The target was a DUF4406 domain-containing protein: MAKKNIKCYNSGKIGGLSYLQAYKNFDNADQEIAEMGFTPVNPIILGLKPSRPYWMHMVWDILLLSRCGHIYLQQNWKSSRGARIEFRVAKFLGIQIWFQGNPGEDNLYSENFCDVMKCK

The starting antibody Fv, with each chain numbered sequentially: VH: EVQLVESGGGLIQPGGSLRLSCSASEFTLSNYRMTWVRQAPGKGLEWVSIIYLKGNTNYADSVKGRFSISRDDSRNTLYLQMNSLRAEDTAVYYCARLSRKRTPDNYFYDFDIWGQGTMVTVSS VL: QSALTQPPSASGSPGQSVTISCTGTRSDVGDFDDVSWYQQHPGKAPKLIISEGSTRASGVPARFSGSKSGNRASLTVSGLQTEDEADYYCSSYAVIKRTYVFGTGTKVTVL

Predicted complex (target, then binder):
């Protein structure tokens, strides 16, 4: 009998977007995570005050991620330094990796870093 | 052709109940977030409710606790159960589909397909 | 109250341009959100004409365009034609409550 209520970290681009746009992207991803049967962990909602330095945000976000069994990478994750770091941490910790699909398509599961980074 | 067709409107007394149906053609209803939007005579559009892909729902404050949105995936049909109807609920009720259009950095919350509407009149 | 506000009416002669504004309070996360635009002829259902990305919907004539600047979104109908006489609504998504808001509506009259 598999556990169904497993925490899934919501990962995506924040820098380079307006706060409203990032918030909407993470909100939509939270809904998708819930539709997959997981409990979303949203760093925008659970995060530190915006005035904190970037490295503090990264430390806090990695702590949040470390308590999750899954990570959900939004389509824009490759253009986000933070999301790329979170991907590498998830791979190192053995956290299950999911990629946001096109609308109406299943989200992609990956066990292999090279599949995602398009290694040779 | 992609279509939505509402039915079930009519005349009802205050405090009564009515169930609206919205039949979808040429697309699978459960692949889209579906909504109800109403328009009182001579007035503007008012969003009423939404049902998401997995069946979770949300409602406008004006109808919370009285209206219930649902769908039957086997019949490809959306429903709105309206209870404890009031005179201010008198309106044309439209079902509307939310677009699934997005880019990596944007989600578009457009109502891209609308039905013709069904009239609900709440009057003594 | 925190609805999207539109002028109640606008008019123009055939061939002229009409611009409709849509203004609102800040979104529930502190910025003015993008809007979509809908056209409704009397007795008919609304029809999407401008997506939230300010892109025309499929089959919508090029004379319709949308723009956004600051707390204002605008729909412009250039080269106005008699069939453009209709009601026009903007709409936006309220992120924290996950609710949708329509503008107060603008009746466009072709003189």
């Amino acid at each position: 009998m598999a556990k169904k209520n497993i925490k899934c970290y919501n990962s995506g681009k924040i820098g380079g977007l307006s706060y409203l746009q990032a918030y909407k992207n993470f909100d939509n991803a939270d809904q998708e995570i819930a539709e997959m049967g997981f409990t979303p962990v949203n760093p925008i909602i659970l995060g530190l005050k915006p005035s904190r330095p970037y490295w503090m945000h990264m430390v806090w976000d990695i702590l949040l991620l470390s308590r999750c069994g899954h990570i959900y990478l939004q389509q824009n994750w490759k253009s986000s330094r933070g999301a790329r770091i979170e991907f590498r941490v998830a791979k190192f910790l053995g956290i299950q990796i999911w990629f946001q699909g096109n609308p109406g398509e299943d989200n992609l599961y990956s066990e292999n870093f090279c599949d995602v980074m398009k290694c040779k | 052709e992609v279509q939505l067709v509402e039915s079930g409107g009519g005349l009802i007394q205050p405090g009564g109940s009515l169930r609206l149906s919205c039949s979808a053609s040429e697309f699978t209803l459960s692949n889209y977030r579906m909504t109800w939007v109403r328009q009182a005579p001579g007035k503007g559009l008012e969003w009423v409710s939404i049902i998401y892909l997995k069946g979770n729902t949300n409602y406008a404050d004006s109808v919370k606790g009285r209206f219930s949105i649902s769908r039957d995936d086997s019949r490809n049909t959306l429903y709105l159960q309206m209870n404890s109807l009031r005179a201010e609920d008198t309106a044309v009720y439209y079902c509307a589909r939310l677009s699934r259009k997005r880019t990596p950095d944007n989600y578009f919350y457009d109502f891209d397909i609308w039905g013709q509407g069904t009239m609900v009149t709440v009057s003594s | 109250q925190s609805a999207l506000t539109q002028p109640p009416s606008a008019s123009g002669s055939p061939g002229q341009s009409v611009t409709i504004s849509c203004t609102g309070t800040r979104s529930d996360v502190g910025d003015f959100d993008d809007v979509s635009w809908y056209q409704q002829h009397p007795g008919k259902a609304p029809k999407l004409i401008i997506s939230e990305g300010s892109t025309r919907a499929s089959g919508v004539p090029a004379r319709f365009s949308g723009s956004k600047s600051g707390n204002r979104a605008s729909l412009t109908v250039s080269g106005l034609q008699t069939e453009d006489e209709a009601d026009y609504y903007c709409s936006s998504y309220a992120v924290i409550k996950r609710t949708y808001v329509f503008g107060t509506g603008t009746k466009v009259t072709v003189l």

All structures, and all verdicts on whether a change strengthened, weakened or preserved binding, were computed rather than measured.

## Candidate 1

Light V95→Q was expected to give a weaker binder than the starting design, the first reference. The valine had nestled against target Y23, K24 and D27, and the variant could not be placed reliably. A compact, nonpolar side chain probably suited this helical surface better than a longer, polar one.

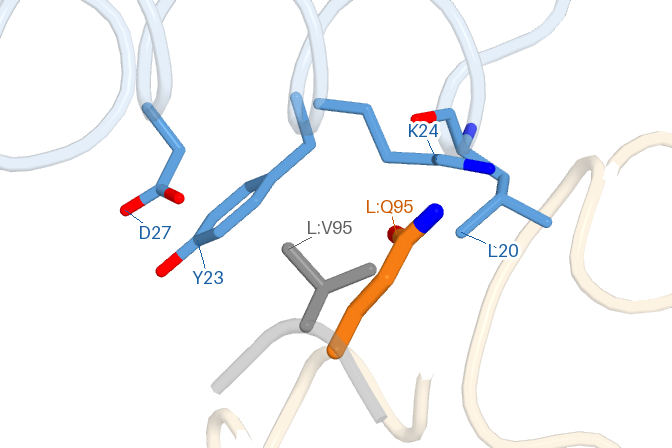
Light V95→Q laid onto the reference pose beside target L20, Y23, K24 and D27, with the old side chain gray, the new one orange and target residues blue. These views use one predicted model apiece and draw its polar contacts as dashes; a bond that most other predictions lack is treated as absent in the text.

## Candidate 2

With light R98→Y, the prediction was a much weaker binder. The CDR-L3 arginine had formed a salt bridge with target D27 and leaned on Q31. No dependable pose emerged with tyrosine, plausibly because a neutral ring could not replace the charge pairing.

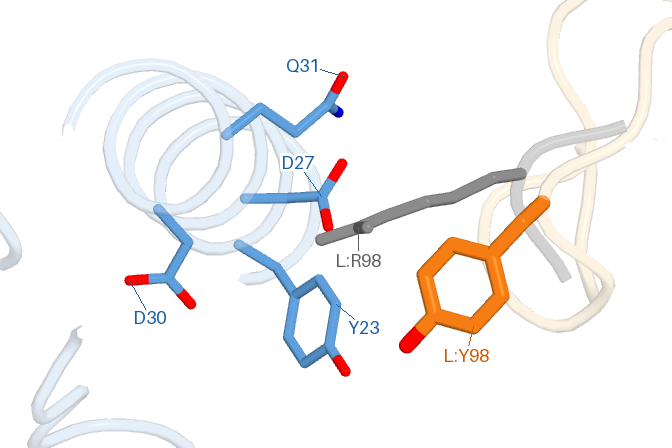
Light R98→Y laid onto the reference pose, with target Y23, D27, D30 and Q31.

## Candidate 3

Heavy R100→Y was expected to make a far weaker binder. This CDR-H3 arginine had only grazed target G104, yet the variant's placement was uncertain. So faint a contact did not explain the loss.

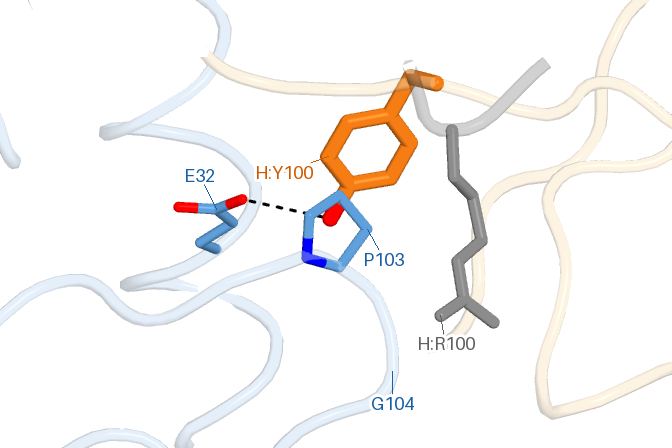
Heavy R100→Y near target E32, P103 and G104.

## Candidate 4

The heavy L53→S candidate was predicted to be a much weaker binder. The leucine had just brushed target E35, too little to explain why serine left the binding mode unresolved. Its bulk may have helped shape CDR-H2.

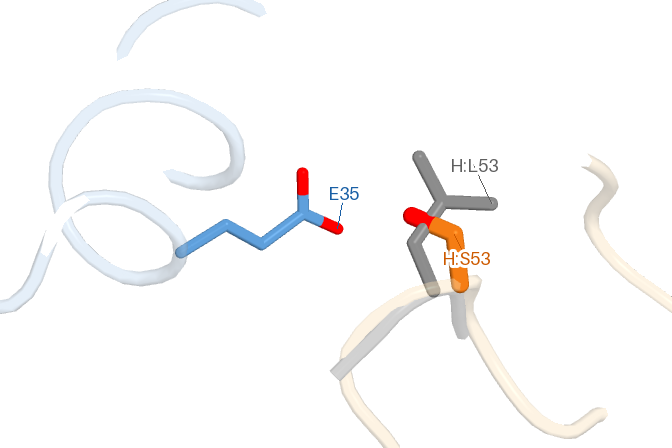
Heavy L53→S laid onto the reference pose beside target E35.

## Candidate 5

Heavy P104→Y + light V29→W was expected to yield a far weaker binder. The proline had rested on target loop residues Q75 and N76, its backbone hydrogen-bonding to N76, while the valine scarcely reached target L20. The variant had no convincing pose. Either large ring could have distorted its loop, but the effects were not separated.

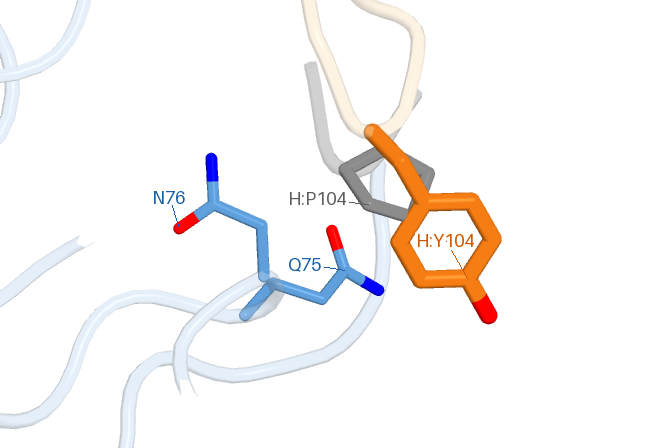
Heavy P104→Y with target Q75 and N76.

## Candidate 6

For heavy N106→L + heavy Y109→Q, a much weaker binder was predicted. In CDR-H3, the asparagine had hydrogen-bonded to target Q21, and the tyrosine had lightly touched target K24 and N28. Leucine's side chain could not keep that bond, but with paired changes and an unreliable pose, neither could be singled out.

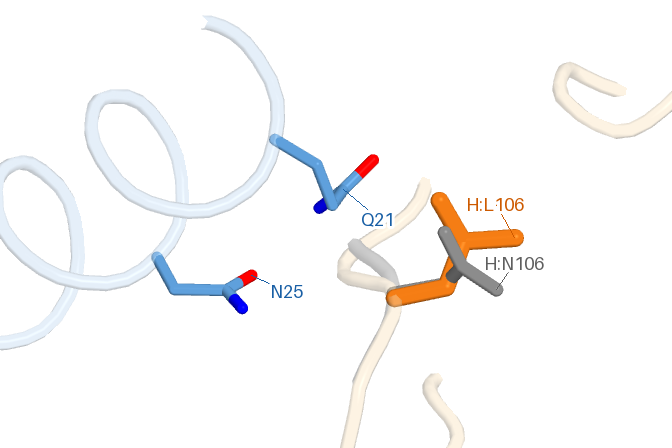
Heavy N106→L with target Q21 and N25.

## Candidate 7

Heavy D105→T + light S27→F was modelled as a far weaker binder. The aspartate had formed a salt bridge with target K13, lain against L17, and hydrogen-bonded to N76 and, through its backbone, N25. The serine had only skimmed target L20. No trustworthy pose was found; the lost charge was a plausible cause, though phenylalanine's bulk may have contributed.

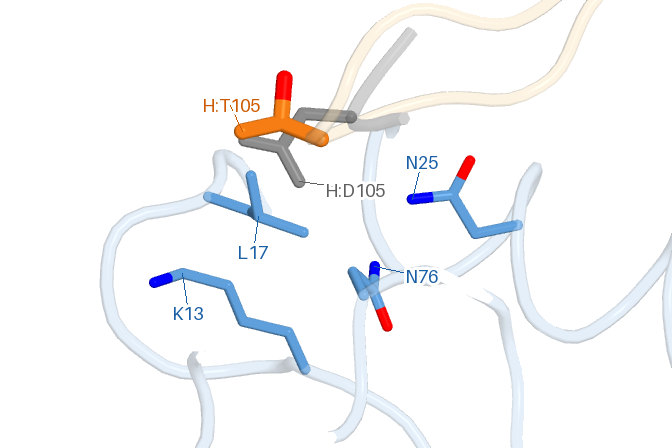
Heavy D105→T among target K13, L17, N25 and N76.

## Candidate 8

With heavy D105→T + heavy Y107→L, the Fv was expected to be a much weaker binder. Besides the aspartate's charge, this removed a tyrosine that had covered target N25 and N28 and hydrogen-bonded to Q100. New contacts could not be assigned, and the threonine was never tested alone.

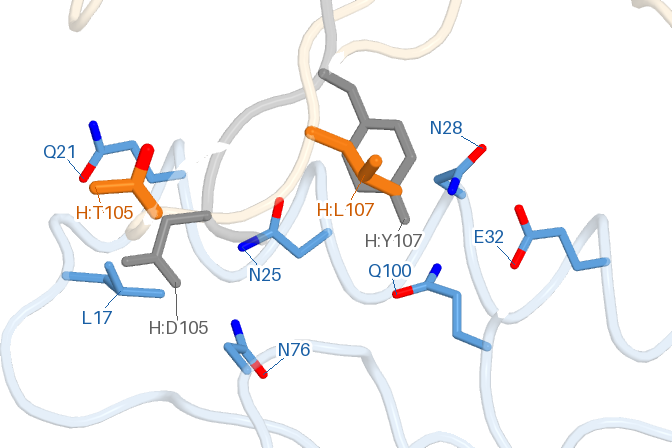
Heavy D105→T + heavy Y107→L with target L17, Q21, N25, N28, E32, N76 and Q100.

## Candidate 9

Heavy K54→N was expected to make a far stronger binder and became the reference. The lysine had touched target E35 and hydrogen-bonded to its backbone. Asparagine stayed against E35 but bonded to the backbone of target A34. Heavy Y52 now also packed against E35, and the backbone of heavy L53 gained a hydrogen bond to it. The shorter side chain apparently let CDR-H2 sit more snugly on the helix.

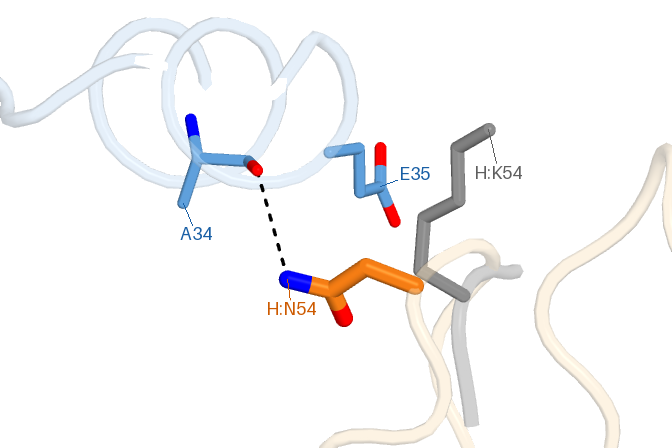
Heavy K54→N with target A34 and E35.

## Candidate 10

Heavy F108→W was predicted to give a comparable binder, so the reference stayed. Neither ring made lasting contact with the target from this CDR-H3 position, which probably explained the tolerance. A hydrogen bond from the backbone of heavy D105 to target Q21 disappeared at no evident cost.

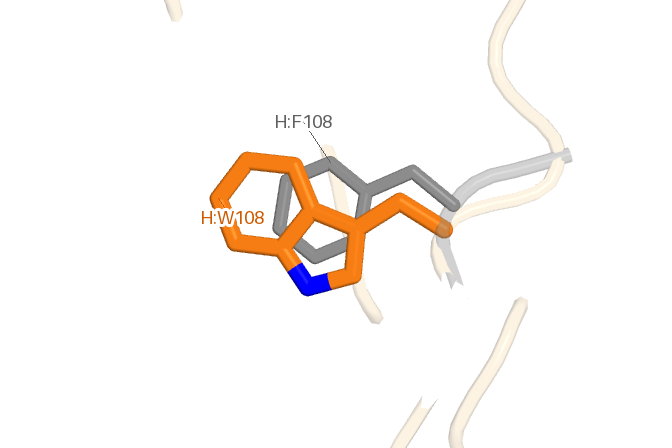
Heavy F108→W, with no target residue close enough to draw.

## Candidate 11

After heavy R33→Q, a much weaker binder was expected. In the reference, this CDR-H1 arginine hydrogen-bonded to target N28 and formed a salt bridge with E35. The variant lacked a credible pose, perhaps because glutamine offered neither the charge nor the reach.

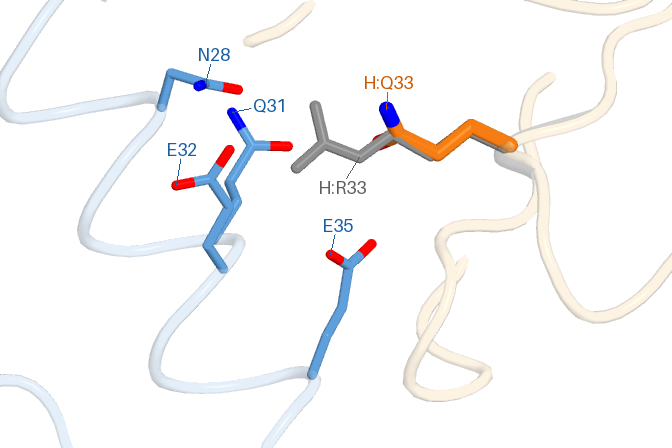
Heavy R33→Q laid onto the reference pose, with target N28, Q31, E32 and E35.

## Candidate 12

Heavy Y52→R was predicted to produce a far weaker binder. The CDR-H2 tyrosine had lain across target Q31 and E35 and hydrogen-bonded to Q31, whereas the arginine variant could not be positioned with confidence. The ring's fit seemed to matter more than an extra positive charge near the glutamate.

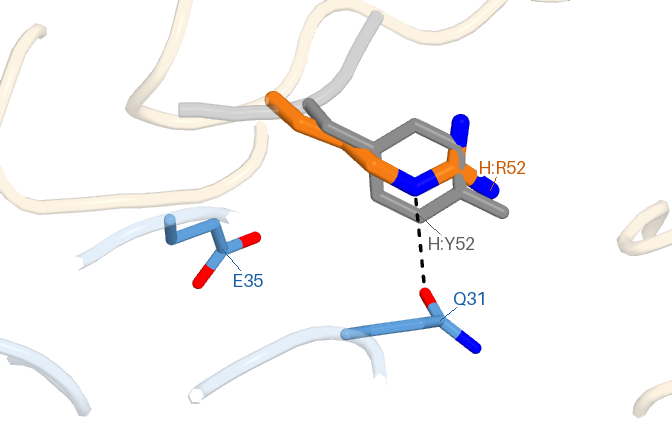
Heavy Y52→R with target Q31 and E35.

## Candidate 13

The light Y93→F candidate was expected to be a much weaker binder. The tyrosine had pressed against target K24 and D27, with a backbone hydrogen bond to K24 and side-chain bonds to D27 and Q31. Removing just the hydroxyl left the pose in doubt, suggesting that its bonds were important anchors.

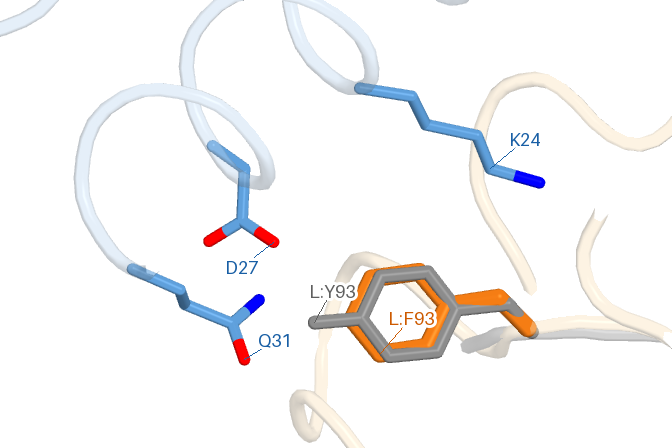
Light Y93→F laid onto the reference pose, with target K24, D27 and Q31.

## Candidate 14

Heavy P104→L + light G30→K came out as a far weaker binder in the prediction. Leucine kept the contact with target Q75 and reached P103, but lost proline's packing and backbone bond to N76. The lysine grazed target Y19, where glycine had grazed L20.

Elsewhere, heavy R100 gained contacts with target D106 and L108, and heavy Y109 with K24. However, light D31 lost its hydrogen bond to target S18, and target K24 lost its salt bridge with light D34 and its bond to the light Y93 backbone. The losses presumably outweighed the gains, though neither change was isolated.

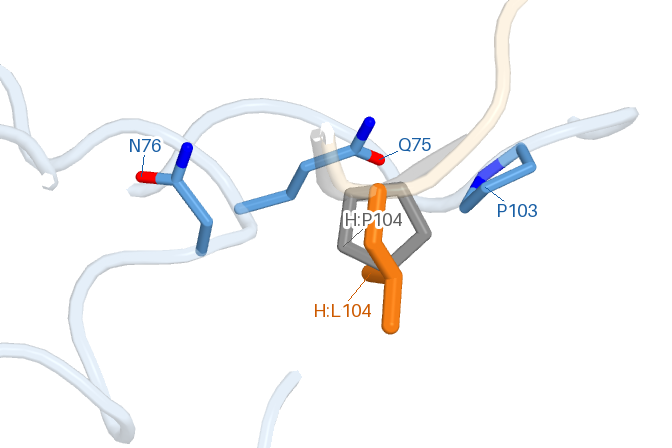
Heavy P104→L with target Q75, N76 and P103.

## Candidate 15

Heavy R100→Y, now on the reference carrying heavy N54, was again expected to give a much weaker binder. Here the arginine had formed a salt bridge with target D106, and the variant had no reliable placement. Losing a positive charge near acidic residues might explain both attempts, but this particular bridge could not, since the starting design lacked it.

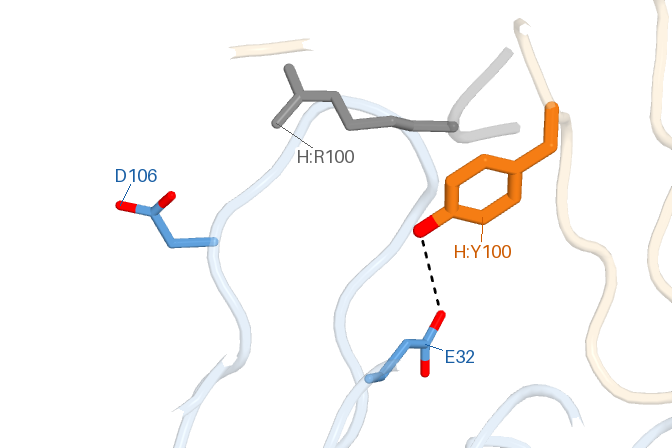
Heavy R100→Y with target E32 and D106.

## Candidate 16

Heavy N106→Y + light D34→E was expected to make a stronger binder, and both changes were kept. Tyrosine traded asparagine's hydrogen bond to target Q21 for packing against Q21 and N25. The glutamate held no persistent target contact, whereas aspartate had formed a salt bridge with K24.

The pose also shifted. Heavy R33 settled against target E35, heavy L53 reached F113, and heavy R100 gained a salt bridge with E32. Heavy R33 lost its hydrogen bond to target N28, heavy R102 left Q100, and heavy P104 lost its backbone bond to N76. The benefit may have come from this rearrangement and could not be credited to either change alone.

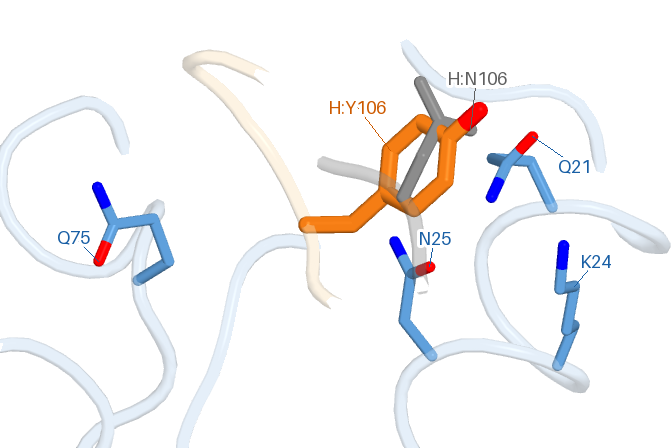
Heavy N106→Y, with the old binder laid onto the new pose, beside target Q21, K24, N25 and Q75.

## What the predictions favored

Candidate 16 was the best overall, carrying heavy K54→N + heavy N106→Y + light D34→E, and was expected to be a far stronger binder than the start.

Its sequence: VH: EVQLVESGGGLIQPGGSLRLSCSASEFTLSNYRMTWVRQAPGKGLEWVSIIYLNGNTNYADSVKGRFSISRDDSRNTLYLQMNSLRAEDTAVYYCARLSRKRTPDYYFYDFDIWGQGTMVTVSS VL: QSALTQPPSASGSPGQSVTISCTGTRSDVGDFDEVSWYQQHPGKAPKLIISEGSTRASGVPARFSGSKSGNRASLTVSGLQTEDEADYYCSSYAVIKRTYVFGTGTKVTVL

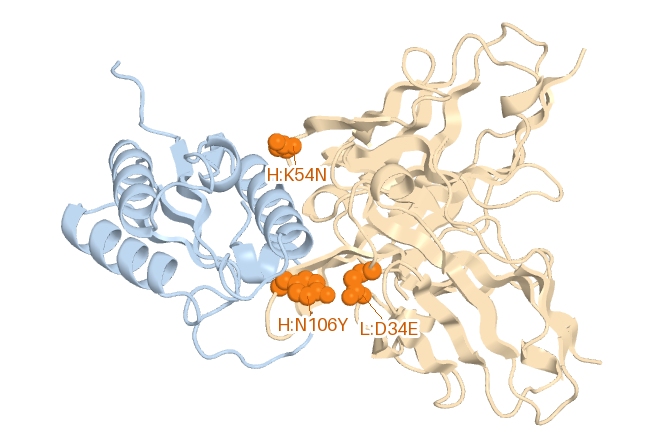
The final complex, with the target pale blue, the binder pale orange and side chains differing from the start as orange spheres.

The final interface was modelled confidently and centered on the target's helical stretch from L20 to E35. On the light chain, the predictions favored compact, nonpolar V95 against target Y23, K24 and D27, the Y93 hydroxyl bonding to D27 and Q31, and positive R98 opposite D27.

On the heavy chain, they favored positive R33 and R100 facing target E35 and E32, respectively, and aromatic Y52, hydrophobic L53 and short, polar N54 around target Q31, A34 and E35. Heavy Y106, Y107 and Y109 added aromatic packing on the helix and nearby loops, although these positions were only tested in pairs of changes.

The predictions argued against removing those charges or the light Y93 hydroxyl, putting polar residues at light V95 or heavy L53, and trading the heavy Y52 ring for a charge. More tentatively, they favored leaving heavy P104 and D105 alone.